# Nanobody substitutions against a Spirochaetaceae endonuclease III

The target was endonuclease III from Spirochaetaceae, possibly a single domain of it: MVTSILNLEYPDRKPLLNYNNPFELLIAVILSAQTTDAGVNKVTPELFKRYPGPSELAAAEQNDVEAIIHSTGFYRVKAANIIKTAAALQDRGDNSLPNTMKELTSLPGVGRKTANVILYHIFDQPAIIVDTHFKRVSKRLGFTKFTEPEKIEKQLSRAIPKEIQSDFSMTINLHGRKYCFARKPDCSGCPLKDLCPSVQI

The starting binder was a 119-residue nanobody: QVKLQESGGGLVQPGESLTLSCAVSVRDFSIPSMGWYRQAPGKQREMVASIWEDGTALYLDSVKGRFTVSRDNTKNTVKLQMNSLKPEDTAIYYCNAKLKRGGRITHYWGQGTQVTVSS

Predicted complex (target, then binder):
Amino acid sequence: MVTSILNLEYPDRKPLLNYNNPFELLIAVILSAQTTDAGVNKVTPELFKRYPGPSELAAAEQNDVEAIIHSTGFYRVKAANIIKTAAALQDRGDNSLPNTMKELTSLPGVGRKTANVILYHIFDQPAIIVDTHFKRVSKRLGFTKFTEPEKIEKQLSRAIPKEIQSDFSMTINLHGRKYCFARKPDCSGCPLKDLCPSVQI
Amino acid sequence: QVKLQESGGGLVQPGESLTLSCAVSVRDFSIPSMGWYRQAPGKQREMVASIWEDGTALYLDSVKGRFTVSRDNTKNTVKLQMNSLKPEDTAIYYCNAKLKRGGRITHYWGQGTQVTVSS
């Protein structure tokens, strides 16, 4: 019931980051930490023109990368991480992305959230993607009582059918951005208000 | 309307080769990715190979060097050349495509074709 309403409300569930191949998506998601997708999309055209693949980015001078990505914030750490991640991909010998959580999270700057984005969008693996919006909304809707992202992910990966997990993750996130705000949620306009145990009207 | 039409499966001996082909019939979509997944009895579906519009190819580690994925962007076809086939390659092989329209990417699957490598 909740998933049906969310799917109707949020039919456009594309990743908001621009990319043309799996490498570009991985780098863009690393850059998106603590910044907007729009902000990342402003820097990635020049970044990928200069460094179109792992070989080029692994060999990059950090100061040159920092200059391109400066506006994303945390740019020294981000530049170091994407250069090191490119080097790790190059060392695999085929410039491909790993397709397991263990291998992906071994890459610098790649946590579980980033890895799940890759597994879903590139490898079509079902994923519960837990960020601050998902955590807030899933707790308010009564899907979880946990606060730890890893526990929420494990619980809901068992409870939500695999075929809908990724849509569930994305629509819950979009709901937190449109109605279910951290402060003063718009419950009166919320399409789930009749089902939600946390309604504030 | 989106249709994925697979062909080329069959029964082979170890060490032999097969070519799988899939035609993607679509209007008003771009096709960022096409590829092949497989599912052996009692196992989860796994990606075997995918190929992106710019020619970037991804492979399952166990098939690297034996399998080659290619695509024809004019005909919207994806092929999987499978050389040096082994009994563990026995599975149903599914064509997959990621189609984009209006900024939305949707994943489509073929009905599958059986590949059996006898012992």

The target site combined helical residues, including Pro22 and His121 to Phe123, with loop residues such as Lys14, Tyr19 to Asn21, Ser96 and Asp124. All structures and outcomes here are model predictions rather than experimental results.

Numbering runs sequentially along each chain, not by an antibody scheme. Every substitution was made in the binder, and each candidate was built from and compared with the current lead, initially the starting nanobody.

## 1. Position 96

Changing asparagine 96 to histidine in CDR3 gave a better predicted binder. The starting nanobody could not be placed reliably on the target, while in the candidate His96 just grazed target Asp124. So light a contact did not explain the gain. The candidate became the current lead.

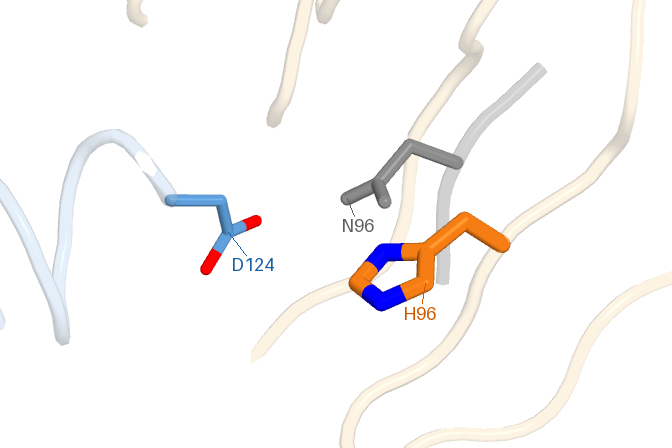
Asparagine 96 to histidine near target Asp124, with the old side chain in gray, the new one in orange and target residues in blue. Each close-up shows one of several predicted models, with close polar atoms joined by dashes; the text counts only contacts that most of the models share.

## 2. Positions 57, 100 and 103

With alanine 57 to threonine in CDR2, and lysine 100 to arginine and glycine 103 to proline in CDR3, predicted binding was stronger. Ala57 had only brushed target Ser96, whereas Thr57 formed a backbone-to-backbone hydrogen bond with target Asn95. Arg100 kept lysine's hydrogen bonds to target Asn20 and the Tyr19 backbone. At 103, a faint contact moved from target Lys14 to Pro15 and Asn18. The new bond or a stiffer, proline-containing loop may have helped, but their effects could not be separated. All three substitutions were carried forward.

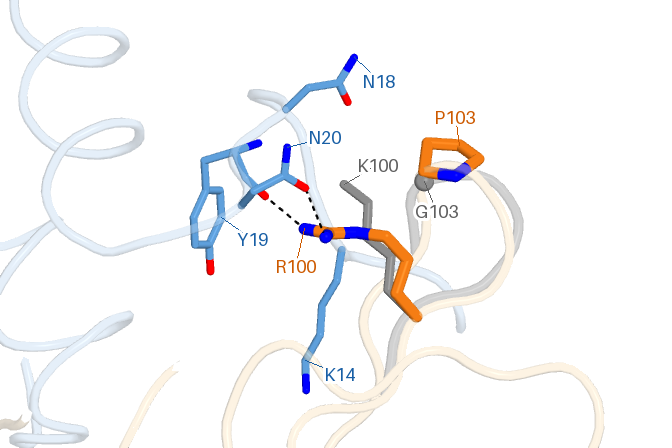
Lysine 100 to arginine and glycine 103 to proline, with target Lys14, Asn18, Tyr19 and Asn20.

## 3. Positions 53 and 104

Combining glutamate 53 to methionine in CDR2 with arginine 104 to tyrosine in CDR3 produced a poorer predicted binder. Neither side chain at 53 engaged the target consistently. Arg104 had packed against target Asp12 and formed a salt bridge with it; Tyr104 lay against Asp12 and Lys14 but had no positive charge to offer. Losing that charge pair was a plausible cost. The lead was unchanged.

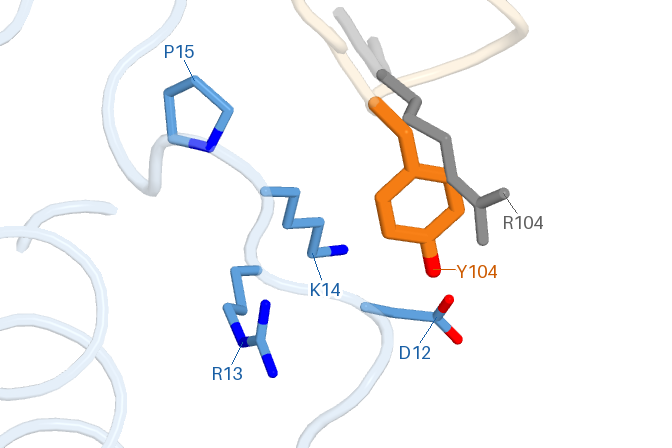
Arginine 104 to tyrosine, with target Asp12, Arg13, Lys14 and Pro15.

## 4. Position 107

Predicted binding was weaker after changing histidine 107 to tyrosine in CDR3. His107 had no stable partner on the target, and Tyr107 gained a hydrogen bond to target His121. The contacts therefore did not account for the result, a reminder that an added bond need not improve a design. His107 was retained.

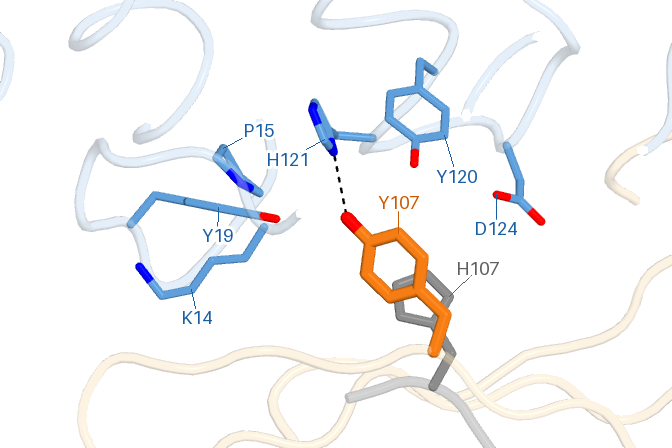
Histidine 107 to tyrosine, with target Lys14, Pro15, Tyr19, Tyr120, His121 and Asp124.

## 5. Positions 52 and 100

Tryptophan 52 to tyrosine in CDR2, together with arginine 100 to isoleucine, made a much poorer predicted binder with no reliable placement on the target. Trp52 had covered target Tyr19, Asn20, Asn21, Pro22 and Ile122, while Arg100 had hydrogen-bonded to the same loop. Tyrosine offers a smaller ring surface, and isoleucine's side chain cannot form hydrogen bonds, so either change could have undermined this patch. Both were discarded.

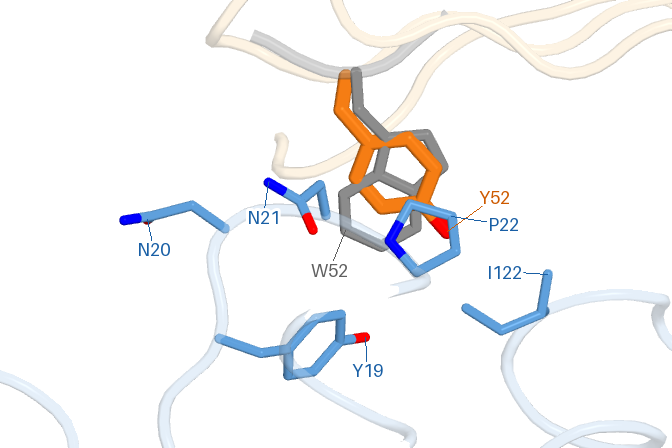
Tryptophan 52 to tyrosine, with target Tyr19, Asn20, Asn21, Pro22 and Ile122.

## 6. Positions 100 and 104

When arginine 100 to lysine was paired with arginine 104 to tyrosine, predicted binding was far weaker. Lys100 still bonded to the backbone of target Tyr19 but no longer to Asn20. Tyr104 gave up the salt bridge to target Asp12 and only skimmed Asp12 and Lys14. The combined loss of polar contacts may have loosened CDR3, although lysine had reached Asn20 in an earlier lead. Both arginines stayed.

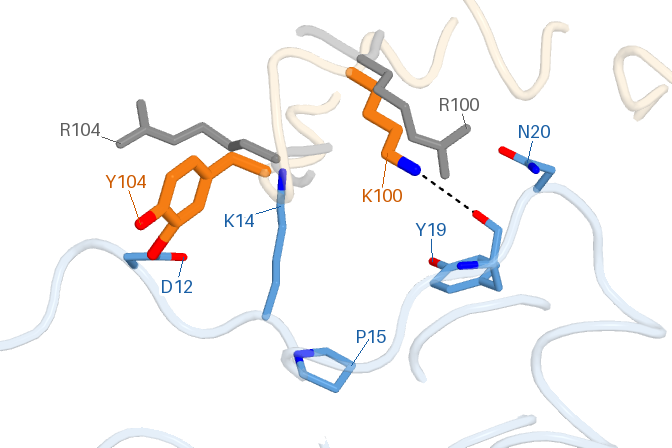
Arginine 100 to lysine and arginine 104 to tyrosine, with target Asp12, Lys14, Pro15, Tyr19 and Asn20.

## 7. Positions 53, 57 and 103

The candidate carrying glutamate 53 to methionine, threonine 57 to proline and proline 103 to glycine was a poorer predicted binder. Position 53 again had no lasting contact. Pro57, which has no backbone amide hydrogen, lost the bond to target Asn95 and merely brushed Ser96. Gly103 grazed target Lys14 and Pro15 instead of Pro15 and Asn18. The missing bond or a more flexible CDR3 could have been responsible. None of the three was kept.

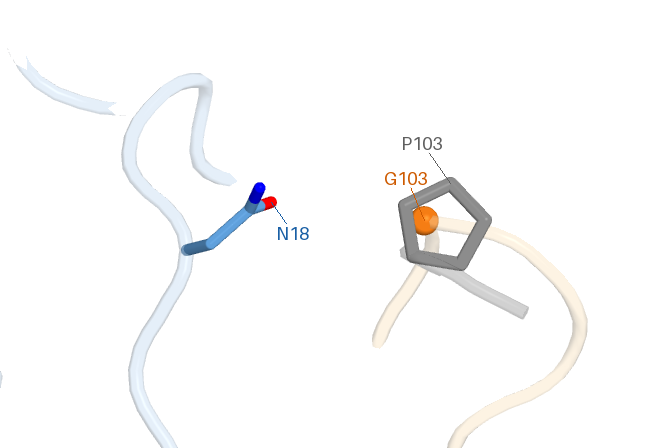
Proline 103 to glycine, with target Asn18.

## 8. Positions 102 and 104

Glycine 102 to glutamate in CDR3, combined with arginine 104 to tyrosine, left predicted binding weaker. Position 102 had no consistent target contact before or after. Tyr104 spread across target Asp12, Lys14 and Leu16, but the wider packing apparently did not make up for the lost Asp12 salt bridge. The current lead stood.

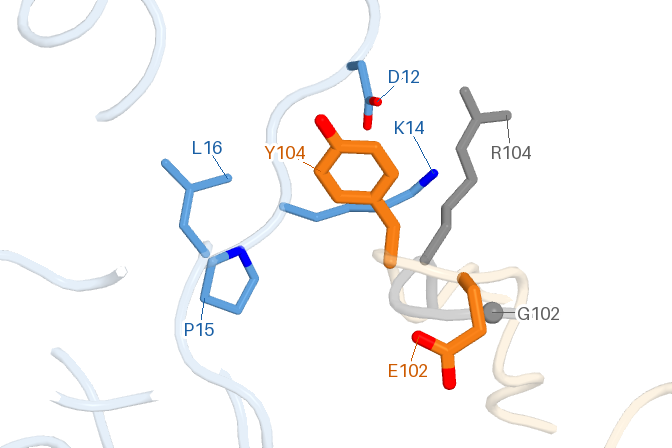
Arginine 104 to tyrosine and glycine 102 to glutamate, with target Asp12, Lys14, Pro15 and Leu16.

## 9. Positions 53 and 96

Glutamate 53 to methionine with histidine 96 to asparagine yielded a better predicted binder. Met53, like glutamate, had no regular partner. His96 had also lacked one in this lead, but the restored Asn96 hydrogen-bonded to target Asp124.

Elsewhere, binder Tyr37, Leu58 and Lys98 gained packing on target Phe123, Pro22 and Ile122, respectively, while binder Thr56 left Pro22. This suggested closer seating on the hydrophobic patch, and that the value of asparagine at 96 depended on the surrounding sequence. The candidate became the current lead.

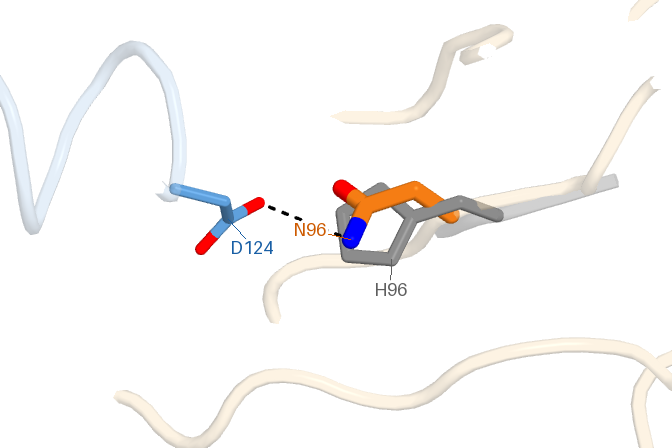
Histidine 96 to asparagine, with target Asp124.

## 10. Positions 54, 100 and 101

Predicted binding was much weaker with aspartate 54 to leucine in CDR2, plus arginine 100 to lysine and arginine 101 to glycine in CDR3. No dependable pose emerged. Asp54 had packed against and hydrogen-bonded to target Asn21, and Arg100 had bonded to target Tyr19 and Asn20; Arg101 had no persistent contact. Leucine cannot reproduce aspartate's side-chain bond, so a weakened hold on this polar loop was one possible cause. The set was dropped.

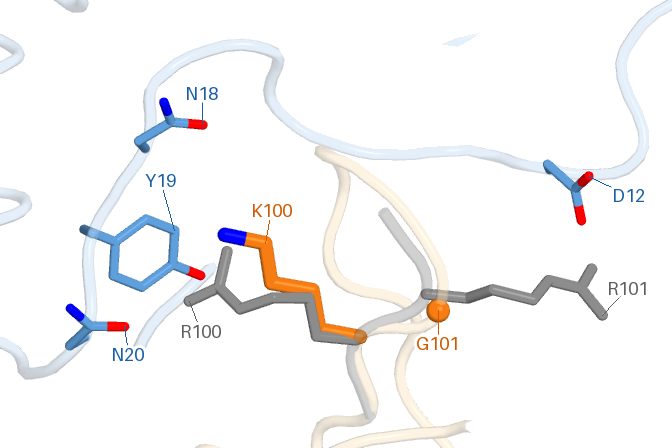
Arginine 100 to lysine and arginine 101 to glycine, with the variant laid onto the earlier design's pose beside target Asp12, Asn18, Tyr19 and Asn20.

## 11. Position 58

Changing leucine 58 to tyrosine in CDR2 gave a poorer predicted binder. Tyr58 preserved leucine's packing on target Pro22, Ser96 and Phe123 and added a hydrogen bond to the backbone of target Leu97. However, binder Tyr37, Lys98 and His107 lost their packing on target Phe123, Ile122 and His121, respectively. The larger ring may have shifted the nanobody, trading distant packing for a local bond. Leu58 remained.

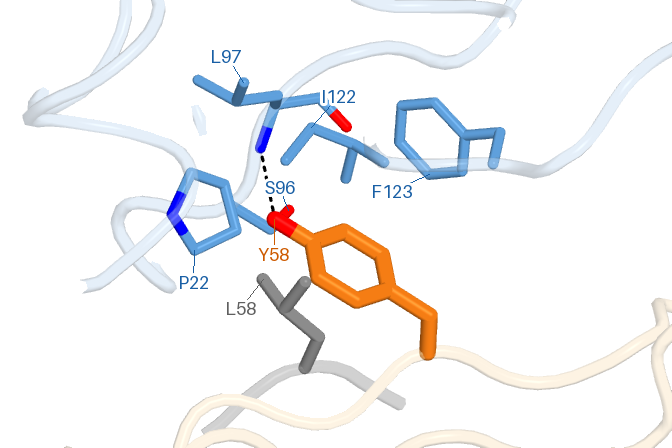
Leucine 58 to tyrosine, with target Pro22, Ser96, Leu97, Ile122 and Phe123.

## 12. Position 96

After asparagine 96 to glutamate, predicted binding was weaker. The hydrogen bond to target Asp124 disappeared, and Glu96 found no replacement. The packing that binder Tyr37, Leu58 and Lys98 had gained in candidate 9 was lost, and binder Thr56 returned to target Pro22. A carboxylate near Asp124 was probably less suitable than a neutral amide able to donate a hydrogen bond. The lead kept Asn96.

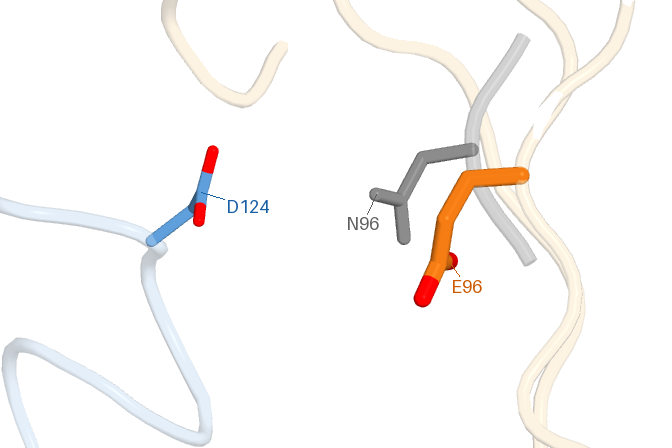
Asparagine 96 to glutamate, with target Asp124.

## 13. Positions 54, 103 and 105

Aspartate 54 to serine, proline 103 to valine and isoleucine 105 to aspartate in CDR3 together made a far poorer predicted binder. Ser54 kept only a marginal contact with target Asn21, without the hydrogen bond, and Val103 lost proline's light touch on target Asn18. Ile105 had packed against target Tyr19, which Asp105 scarcely reached; a short, charged side chain was probably ill suited to that aromatic residue.

Binder Lys98 gained a bond to the backbone of target His121 but lost its Ile122 packing and Asp124 salt bridge, and binder Tyr37 left target Phe123. The candidate was set aside.

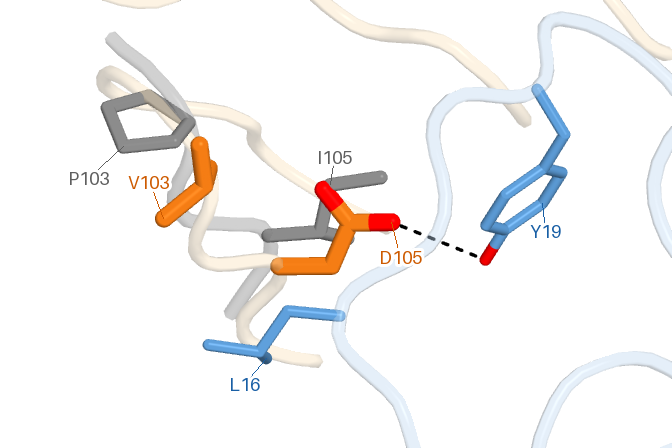
Isoleucine 105 to aspartate and proline 103 to valine, with the old binder laid onto the new pose beside target Leu16 and Tyr19.

## 14. Positions 104 and 107

With arginine 104 to glutamine and histidine 107 to asparagine, predicted binding was about the same. In this lead, Arg104 packed against like-charged target Lys14 rather than pairing with Asp12, and Gln104 kept that packing without the charge. Asn107 lost histidine's packing on target His121 and Asp124 and its hydrogen bond to Asp124. Binder Tyr37 and Lys98 also lost packing, while Thr56 regained target Pro22. Relief of repulsion may have offset the losses. The lead did not change.

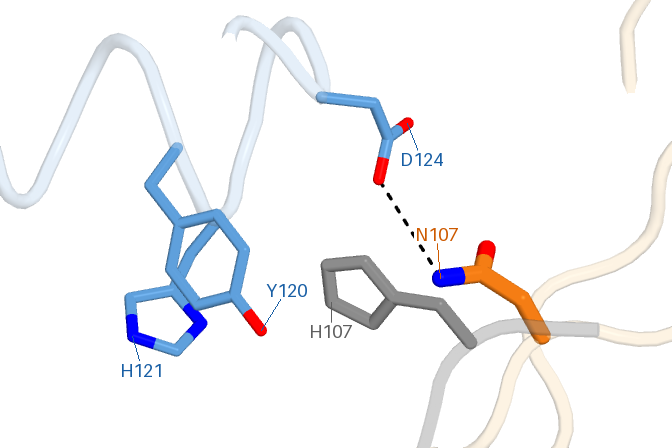
Histidine 107 to asparagine, with target Tyr120, His121 and Asp124.

## 15. Positions 58 and 104

A poorer predicted binder resulted from leucine 58 to isoleucine with arginine 104 to tyrosine. Ile58 kept target Phe123 but exchanged Pro22 and Ser96 for Ile122, and Tyr104 packed on target Lys14 without arginine's repulsion. Binder Thr56 picked up target Pro22, but binder Tyr37 lost target Phe123, and binder Lys98 lost both its Ile122 packing and its Asp124 salt bridge. Isoleucine's different branching may have altered the fit, though it was not tested alone. Neither substitution was adopted.

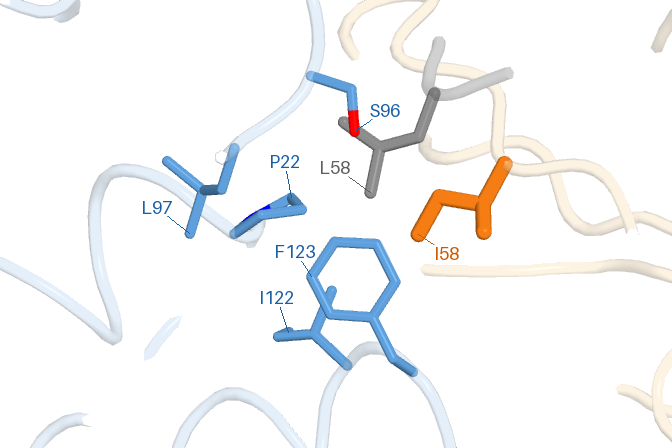
Leucine 58 to isoleucine, with target Pro22, Ser96, Leu97, Ile122 and Phe123.

## 16. Positions 102 and 107

Predicted binding was stronger with glycine 102 to glutamate and histidine 107 to serine. Glu102, like glycine, made no sustained target contact. Ser107 gave up histidine's packing on target His121 and Asp124 but preserved the hydrogen bond to Asp124, which neither tyrosine nor asparagine had made. A small hydroxyl side chain may have suited this spot, although an indirect effect of Glu102 could not be excluded. The candidate became the current lead.

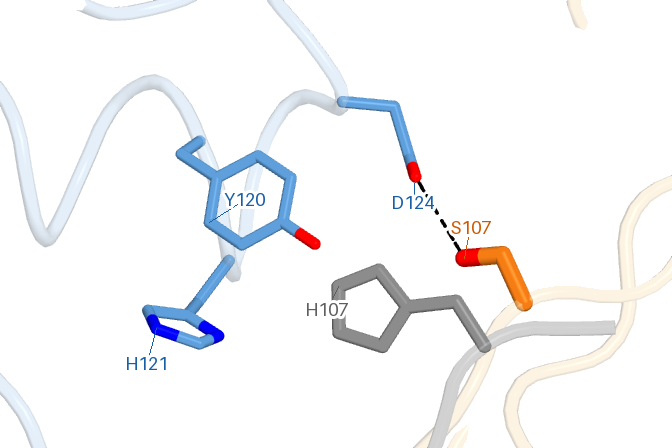
Histidine 107 to serine, with target Tyr120, His121 and Asp124.

## Final design

Candidate 16 was the best design overall: QVKLQESGGGLVQPGESLTLSCAVSVRDFSIPSMGWYRQAPGKQREMVASIWMDGTTLYLDSVKGRFTVSRDNTKNTVKLQMNSLKPEDTAIYYCNAKLRREPRITSYWGQGTQVTVSS

It was a far better predicted binder than the starting nanobody and had a confidently modelled interface. It differed by Met53, Thr57, Arg100, Glu102, Pro103 and Ser107, none of which had been introduced alone.

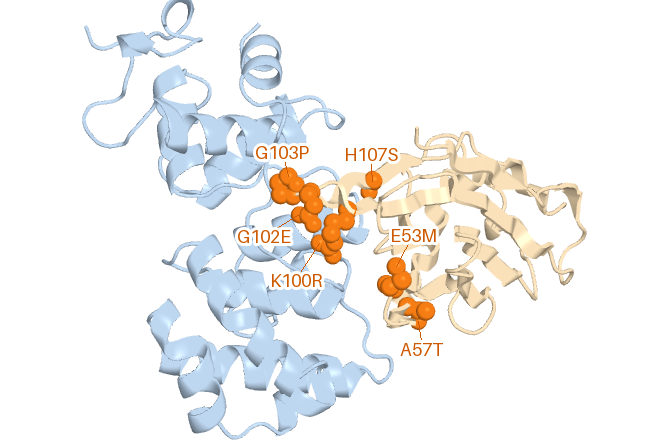
The whole final complex, with the target in pale blue, the binder in pale orange and side chains that differ from the start as orange spheres.

## What the predictions favored

The predictions favored hydrophobic cover over target Pro22, Ile122 and Phe123. Binder Trp52 spread a large aromatic surface from Tyr19 through Pro22 to Ile122, Leu58 lay on Pro22, Ser96 and Phe123, and framework Tyr37 and Met47 met Phe123.

Along the adjoining loop, they favored hydrogen-bonding side chains: binder Asp54 for target Asn21, and binder Arg100 for target Asn20 and the Tyr19 backbone. Nonpolar binder Ile105 and Pro103 packed on target Tyr19 and Lys14, respectively.

Target Asp124 was best served by donors and positive charge, with hydrogen bonds from binder Tyr37 and Ser107, a salt bridge from Lys98 and packing from Trp109. Binder Lys64 paired with target Asp94, despite nearby like-charged Arg92.

Single substitutions argued against glutamate at binder position 96 and tyrosine at 58 or 107, even when tyrosine added a hydrogen bond. Combined substitutions gave less certain grounds for avoiding tyrosine at 104 and for leaving Trp52, Asp54, Arg100 and Ile105 intact. Overall, the predictions favored polar contacts that left the packing around target Ile122 and Phe123 in place.